The starting design was a nanobody set against a DUF190 domain-containing protein from Luteibacter, with all three of its CDR loops touching the target. Every structure and outcome described here was computed, and none was measured.

Target sequence: MLIVSYKPFPGKRQALLDLLANHHRTARAQGRLGTERPWLGEGVNGEVVFVVGIDAVESLEAIWEDELLQDIEAAIAGVARMVPLRSVVEADAAFVDLAALPVRGV

Starting nanobody: QVQLQESGGGLVQAGGSLRLSCTTSGLPVSFNILSWFRQAPGEEREFVGAINVVEDITDYADSVKGRFTISRDNAKNTFYLQMNSLKTEDTAVYYCAAGRSLGKKVRVKPHYWGQGTQVTVSS

The predicted pose of the binder on its target:
Amino acid sequence: MLIVSYKPFPGKRQALLDLLANHHRTARAQGRLGTERPWLGEGVNGEVVFVVGIDAVESLEAIWEDELLQDIEAAIAGVARMVPLRSVVEADAAFVDLAALPVRGV
Amino acid sequence: QVQLQESGGGLVQAGGSLRLSCTTSGLPVSFNILSWFRQAPGEEREFVGAINVVEDITDYADSVKGRFTISRDNAKNTFYLQMNSLKTEDTAVYYCAAGRSLGKKVRVKPHYWGQGTQVTVSS
Repeated sequence: MLIVSYKPFPGKRQALLDLLANHHRTARAQGRLGTERPWLGEGVNGEVVFVVGIDAVESLEAIWEDELLQDIEAAIAGVARMVPLRSVVEADAAFVDLAALPVRGV
Repeated sequence: QVQLQESGGGLVQAGGSLRLSCTTSGLPVSFNILSWFRQAPGEEREFVGAINVVEDITDYADSVKGRFTISRDNAKNTFYLQMNSLKTEDTAVYYCAAGRSLGKKVRVKPHYWGQGTQVTVSS
């Protein structure tokens, strides 16, 4: 299981969500991910938390090396930055509740 | 295309200071480690320092601790190596590099490299 947290740039939240969904669909279509649905949550301060099933670190390395997925990740870098999960105020608790967001096309 | 470009190299007297810059473009969001390496003539490329830009953690080679500092300007996609109290042994070609890792790692094998900038420290 991989958890990645993002802070979208001003006005770029929806662009980030679309790119994350596209990244997931592309990686799944390439056979790099299992059949589990990803989770997308939003923090009160506008952070986006993405949770995806990854069975092995080798699958993540293959995703990172793929040229098509790298292009999508470069586009993500244009709309958001990565942040530590601990910086999301809801995640600094025993009971973590994030507003659920739809992962379009998944 | 991912591109890293160093600048700010040159000739400086021992005890002096110099600031190197590295501008990045096209870097995928997963690249969370920005680093500096150097290579003296006839030697292998050696680690100088790195920053994990997500975790905001730095690490430095023992030979430069206390003299060199990495910083960044996210608005300009630029990170820096501030070199103080320079020694003749610091003479090398300096390379910026980008890598990635899970967790709080800082020192990793880079995937992308700049072309290098010459730093010469004269006595």

Residues are numbered sequentially along each chain, not by an antibody scheme. In CDR1, Pro28, Val29 and Ser30 lay along the target's helical surface around Glu73. In CDR2, Val54 rested on target residues Met82 to Pro84, and Glu55 paired with target Arg86. CDR3 brought Arg100 and Leu102 against target Trp64, and Tyr112 to target Gln70.

## Trial 1: E55V

The mutation put valine in place of binder Glu55, which formed a salt bridge with target Arg86. The variant underperformed the starting design in silico. Val55 only grazed target Pro84 and Arg86. Binder Lys104 no longer sat near the like-charged Arg86, but any relief apparently did not make up for the lost ion pair.

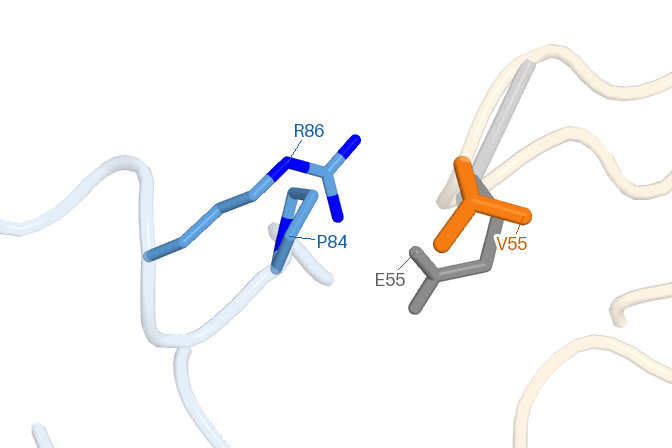
E55V near target Pro84 and Arg86, with the old side chain in gray, the new one in orange and target residues in blue. Each close-up shows one of several predicted models, with close polar atoms joined by dashes; the description keeps to bonds found in a majority of the models.

## Trial 2: L102A

Binder Leu102, which lay against target Leu60 and Trp64, was cut back to alanine. The calculation disfavored the change. Ala102 hardly reached either residue, so a lone methyl group probably covered too little of this hydrophobic patch.

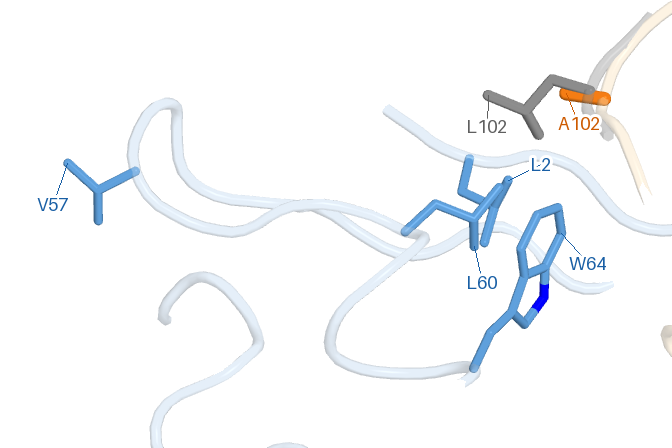
L102A among target Leu2, Val57, Leu60 and Trp64.

## Trial 3: S101G+L102I

Two CDR3 neighbors changed: Ser101, which brushed target Trp64, and Leu102, which contacted target Leu60 and Trp64. In silico the pair ran about level with the incumbent, still the starting design, and was not adopted. Gly101 had no steady contact, Ile102 kept both of leucine's partners, and binder Asn32 gained contact with target Met82. A hydrophobic side chain of the same size likely preserved what mattered.

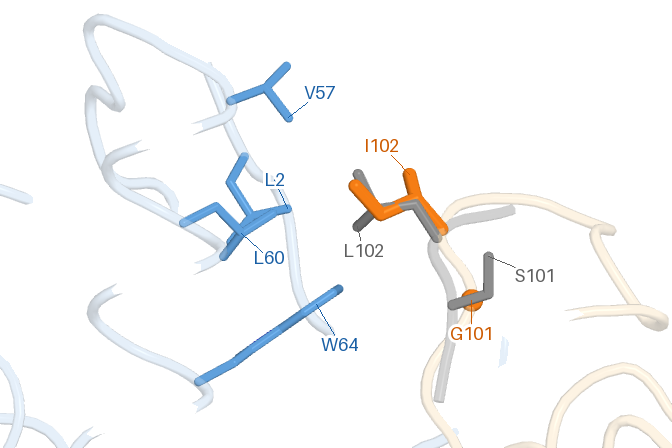
S101G+L102I with target Leu2, Val57, Leu60 and Trp64.

## Trial 4: S30G

Glycine replaced binder Ser30, which sat against target Trp64 and hydrogen-bonded to target Glu73. This variant was strongly disfavored by the calculation. Both interactions vanished, leaving a faint contact with target Met82. Removing the side chain probably left a gap in the interface, and glycine may also have loosened CDR1.

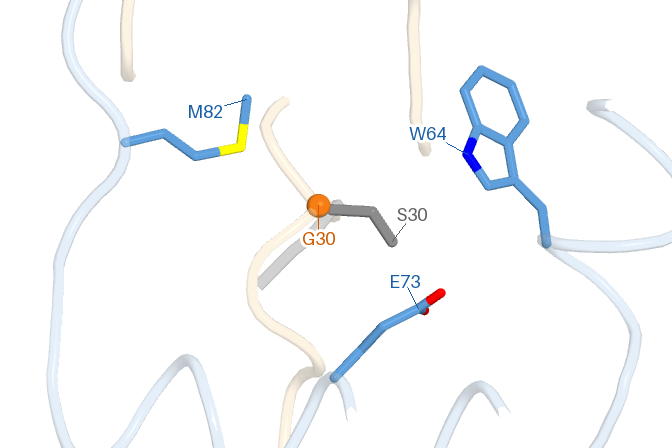
S30G beside target Trp64, Glu73 and Met82.

## Trial 5: V54I+Y112F

Binder Val54, resting on target Met82, Val83 and Pro84, became isoleucine, while binder Tyr112, hydrogen-bonded to target Gln70, became phenylalanine. Together they underperformed in silico by a wide margin. Ile54 kept the same partners and binder Val29 gained contact with target Met82, but Phe112, lacking a hydroxyl, lost the hydrogen bond. Either that loss or the added bulk at position 54 could have contributed.

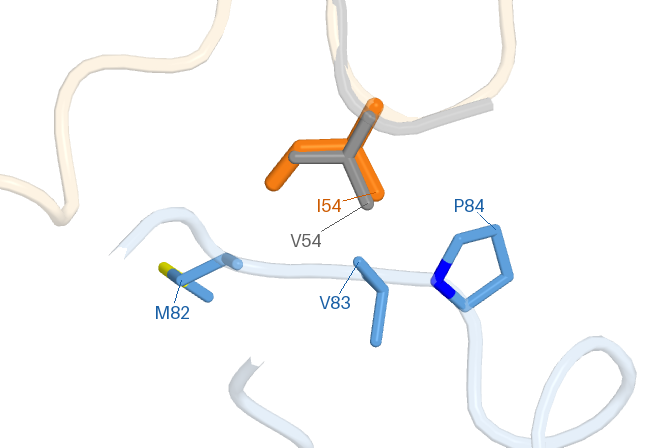
V54I, one mutation of the pair, against target Met82, Val83 and Pro84.

## Trial 6: Y112R

Binder Tyr112, the hydrogen-bond partner of target Gln70, was changed to arginine. The calculation had no clear preference, and the incumbent stayed. Arg112 also hydrogen-bonded to Gln70, suggesting that a donor with enough reach mattered more here than an aromatic ring.

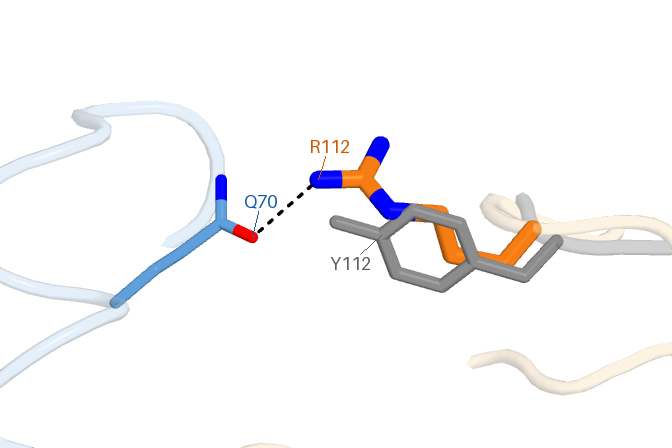
Y112R next to target Gln70.

## Trial 7: V54I

Isoleucine was tried alone at binder Val54, over target Met82, Val83 and Pro84. It underperformed the incumbent in silico. All three contacts persisted and binder Val29 again reached target Met82, so the contacts did not explain the result; the site may simply have fitted valine more closely. The larger drop in trial 5 suggested that Y112F had carried an additional cost.

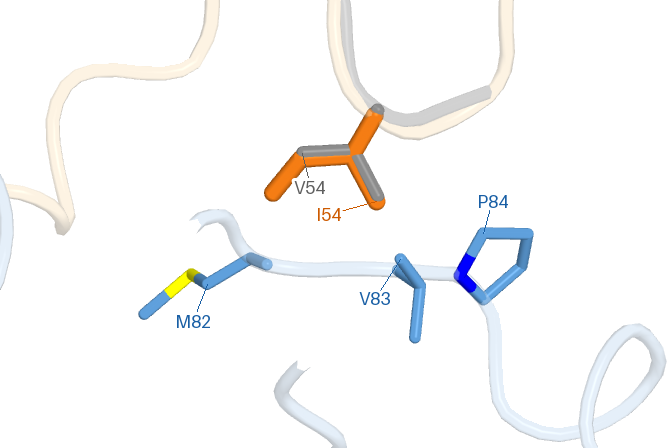
V54I with target Met82, Val83 and Pro84.

## Trial 8: V54I+H111R

The same change over target Met82 to Pro84 was combined with arginine at binder His111, which had only skimmed target Glu65 and Gln70. The combination was disfavored by the calculation. Arg111 formed a salt bridge with target Glu65, while binder Ile54 and Val29 behaved as in trial 7. The new ion pair apparently could not offset the cost of isoleucine.

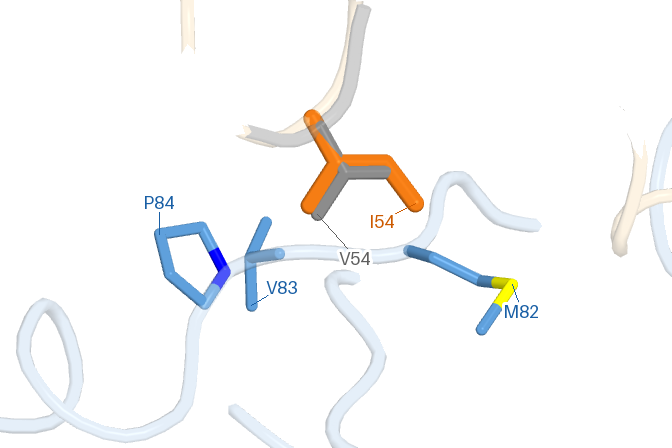
The V54I half of the pair beside target Met82, Val83 and Pro84.

## Trial 9: P28R

Arginine replaced binder Pro28, which leaned on target Gln70 and Glu73. In silico, the variant underperformed heavily. Arg28 contacted target Gln70, Glu73 and Ala74 and hydrogen-bonded to the backbone of target Trp64. However, binder Val29 lost its packing against Glu73, and binder Ser30 and Tyr112 lost their hydrogen bonds to the target. A long, flexible residue in place of rigid proline seemed to have gained contacts at its neighbors' expense.

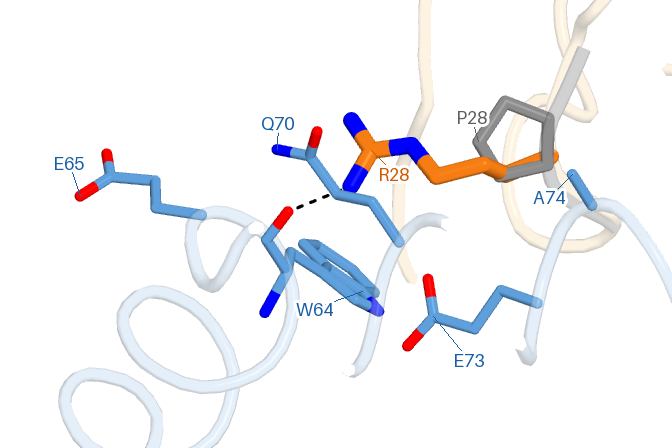
P28R among target Trp64, Glu65, Gln70, Glu73 and Ala74.

## Trial 10: L27I+E55Y

Binder Leu27, in slight contact with target Ala74 and Ala77, became isoleucine, and binder Glu55, paired with target Arg86, became tyrosine. The calculation strongly disfavored the result. Ile27 remained peripheral, and Tyr55 lay against target Pro84 and Arg86 without a salt bridge. Elsewhere, binder Val29 reached target Met82 and binder His111 hydrogen-bonded to target Glu65, but binder Arg100 lost its bond to the backbone of target Trp64. Losing the charge at position 55 was a plausible cause, though not isolated here.

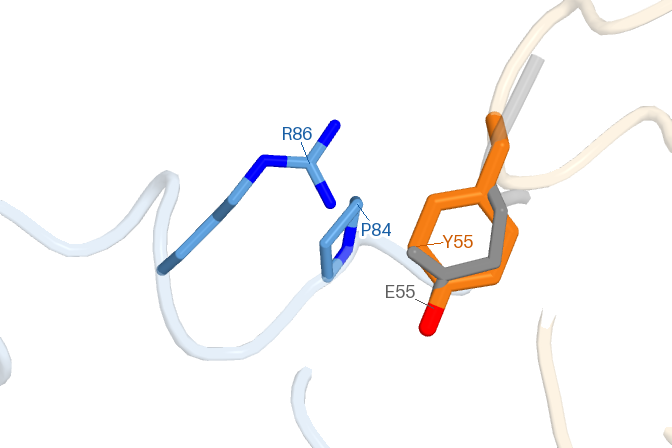
E55Y, one of the two mutations, with target Pro84 and Arg86.

## Trial 11: P28G+V29L

Both mutations fell in CDR1. Pro28 had contacted target Gln70 and Glu73, while Val29 had nestled among target Tyr6, Glu73, Ile76 and Ala77, sharing a backbone hydrogen bond with Glu73. The double mutant greatly underperformed the incumbent in silico. Gly28 made only glancing contacts. Leu29 kept target Tyr6, Ile76 and Ala77 and added Arg81 and Met82, but lost Glu73 and the backbone bond. Extra flexibility and bulk may together have shifted the loop.

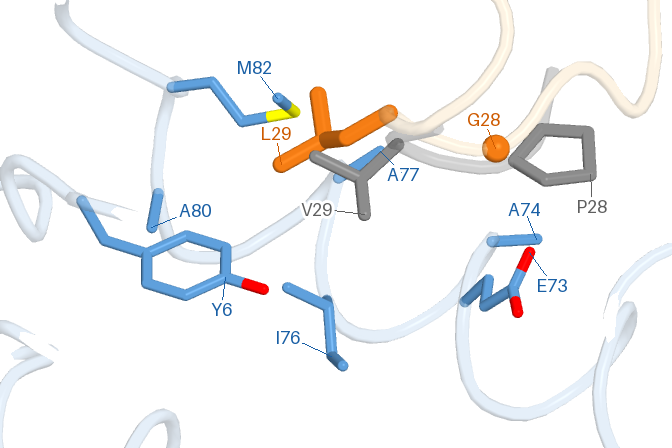
P28G+V29L with target Tyr6, Glu73, Ala74, Ile76, Ala77, Ala80 and Met82.

## Trial 12: H111K

Lysine replaced binder His111, which lightly touched target Glu65 and Gln70. This variant outperformed the starting design in silico and became the incumbent, so H111K was carried forward. Lys111 formed a salt bridge with target Glu65. Longer than histidine and more reliably positive, lysine probably suited this acidic spot better. Arginine had made the same bridge in trial 8, where V54I may have masked any benefit.

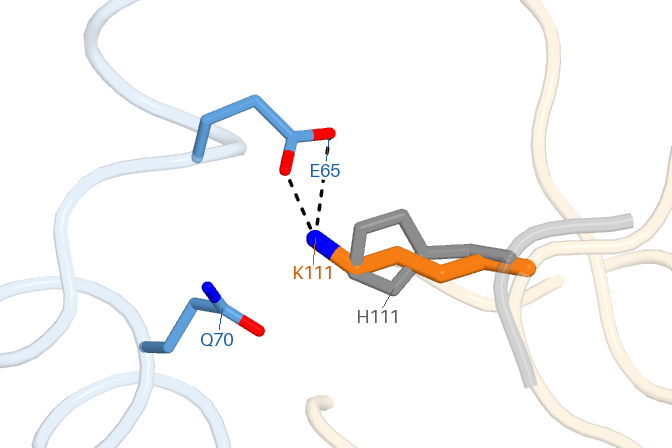
H111K near target Glu65 and Gln70.

## Trial 13: E55K+K111G

Binder Glu55, bridged to target Arg86, became lysine, and binder Lys111, bridged to target Glu65, became glycine. The pair was heavily disfavored by the calculation. The nanobody could not be placed reliably on the target, so no new contacts could be read. Removing two salt bridges while setting a positive charge by Arg86 was a likely explanation.

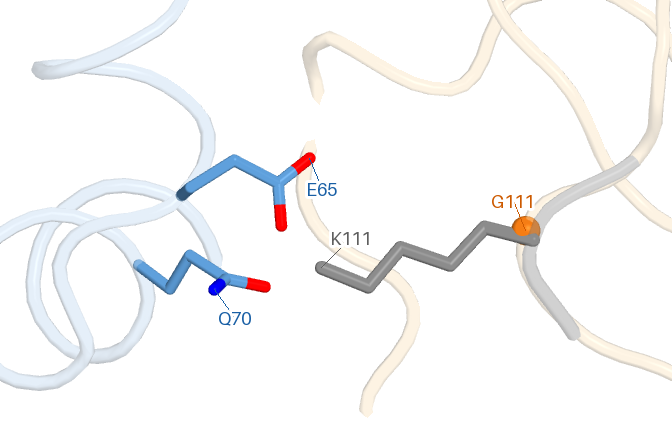
K111G near target Glu65 and Gln70, with the variant laid onto the earlier design's pose.

## Trial 14: Y112S

Serine was substituted for binder Tyr112, which hydrogen-bonded to target Gln70. Against the incumbent, it underperformed in silico. Ser112 made no lasting contact with the target, presumably because its hydroxyl sat too near the backbone. This agreed with the phenylalanine and arginine variants: the position seemed to need both length and a hydrogen-bonding tip.

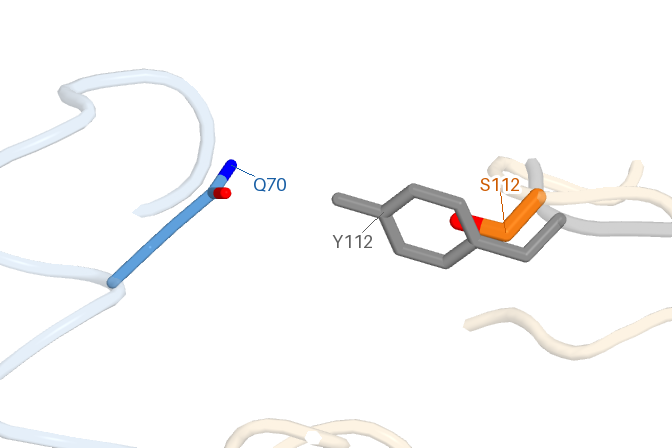
Y112S and target Gln70.

## Trial 15: E55F+K104T

Two binder residues near target Arg86 changed: its salt-bridge partner Glu55 and the like-charged Lys104. The calculation disfavored this variant by a large margin. Phe55 rested against target Pro84 and Arg86, and Thr104 held no stable contact. As with tyrosine, aromatic packing seemed a poor substitute for the ion pair, although K104T may have shared the blame.

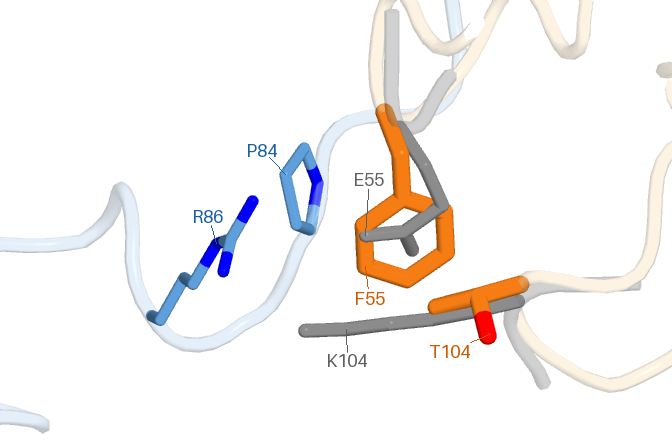
E55F+K104T beside target Pro84 and Arg86.

## Trial 16: F31Y

The mutation added a hydroxyl to binder Phe31, a CDR1 residue in marginal contact with target Gln70. The variant underperformed in silico. Tyr31 was no more engaged than phenylalanine had been, and binder Pro28 lost its packing against Gln70. The hydroxyl may have nudged the loop without finding a partner on the target.

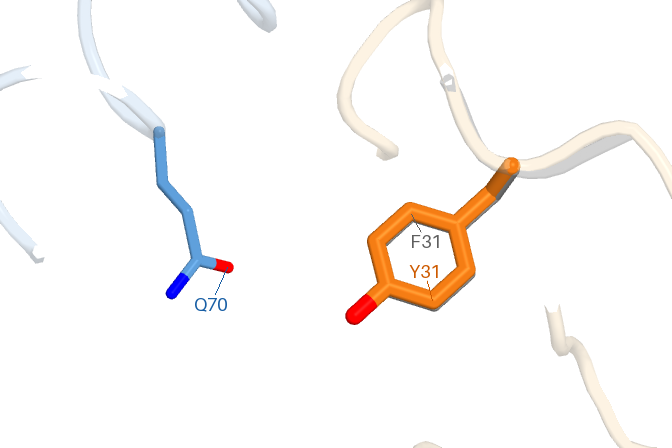
F31Y near target Gln70.

## Trial 17: S30F+L102V

Binder Ser30, which touched target Trp64 and hydrogen-bonded to target Glu73, became phenylalanine. Binder Leu102, against target Leu60 and Trp64, became valine. The calculation favored the pair, and both joined H111K in the new incumbent.

Phe30 gave up the hydrogen bond but lay against target Trp64, Glu73 and Met82. Val102 kept Trp64 and lost Leu60, while binder Glu55 gained contact with target Pro84. The ring plausibly filled space that serine left open, consistent with the cost of glycine there, but neither mutation was tested alone.

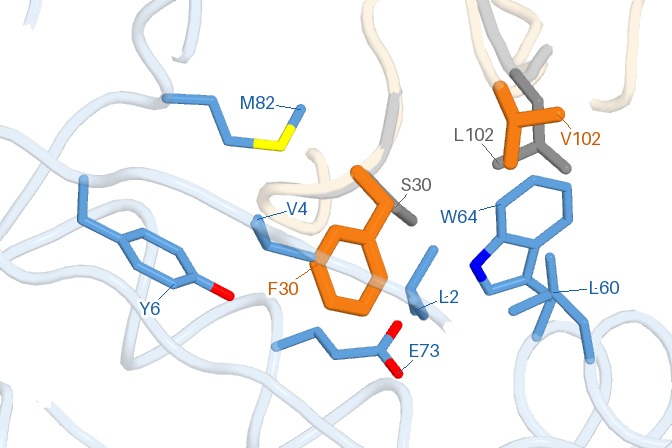
S30F+L102V among target Leu2, Val4, Tyr6, Leu60, Trp64, Glu73 and Met82.

## Trial 18: R100K

Lysine replaced binder Arg100, which lay on target Trp64, hydrogen-bonded to its backbone and formed a salt bridge with target Glu65. The swap was disfavored by the calculation. Lys100 retained both Trp64 interactions but lost the salt bridge, and binder Phe30 lost its packing against Trp64. Arginine's broad guanidinium group could probably serve two polar partners at once where lysine's single amine could not.

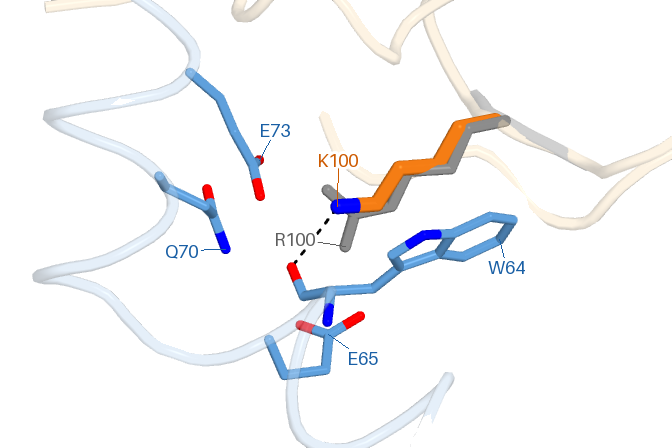
R100K with target Trp64, Glu65, Gln70 and Glu73.

## Trial 19: K104D

Aspartate reversed the charge of binder Lys104, which sat close to the positive target Arg86. In silico, the variant underperformed the incumbent. Asp104 formed no salt bridge or other steady contact with the target. The contacts did not account for the loss, although an acid here might have repelled binder Glu55.

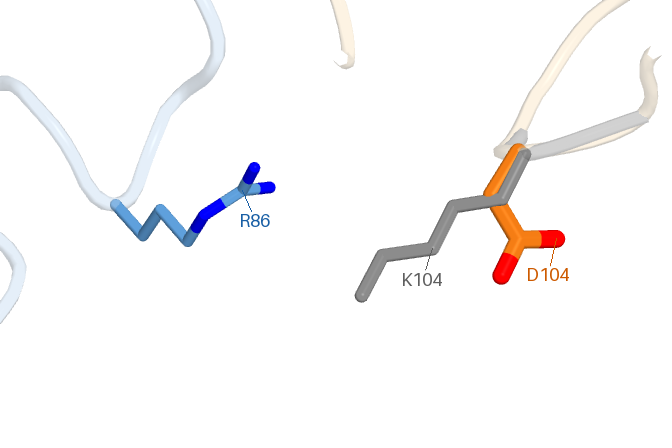
K104D and target Arg86.

## The final design

The best design overall came from trial 17 and carried S30F+L102V+H111K. It outperformed the starting design in silico, and its interface was predicted with confidence.

Final nanobody: QVQLQESGGGLVQAGGSLRLSCTTSGLPVFFNILSWFRQAPGEEREFVGAINVVEDITDYADSVKGRFTISRDNAKNTFYLQMNSLKTEDTAVYYCAAGRSVGKKVRVKPKYWGQGTQVTVSS

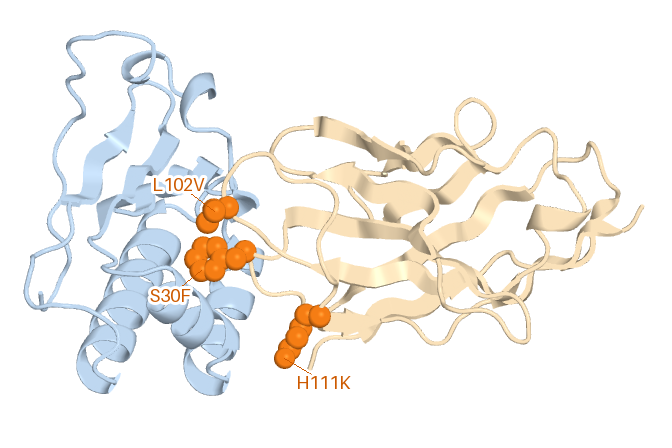
The whole final complex, with the target in pale blue, the binder in pale orange and side chains that differ from the start as orange spheres.

## What the target wanted

In CDR1, the predictions favored keeping Pro28 and Val29 against the target helix bearing Glu73, Ile76 and Ala77, with the backbone hydrogen bond intact. Around target Trp64 and Met82 they favored hydrophobic cover, best supplied by binder Phe30 together with Val102. Beside target Met82 to Pro84, valine was preferred to isoleucine at binder position 54.

The favored polar contacts were specific: glutamate at binder position 55 for target Arg86, arginine at 100 for target Glu65 and the Trp64 backbone, and lysine at 111 as a second partner for Glu65. Binder position 112 did best with a long hydrogen-bond donor, tyrosine or arginine, reaching target Gln70.

The predictions argued against shrinking binder position 30 to glycine or 102 to alanine, adding a hydroxyl to Phe31, or trading the Glu55 salt bridge for nonpolar contact. They also favored leaving binder Lys104 alone despite its like-charged neighbor, and disfavored CDR1 changes that gained new contacts while pulling Val29 off target Glu73.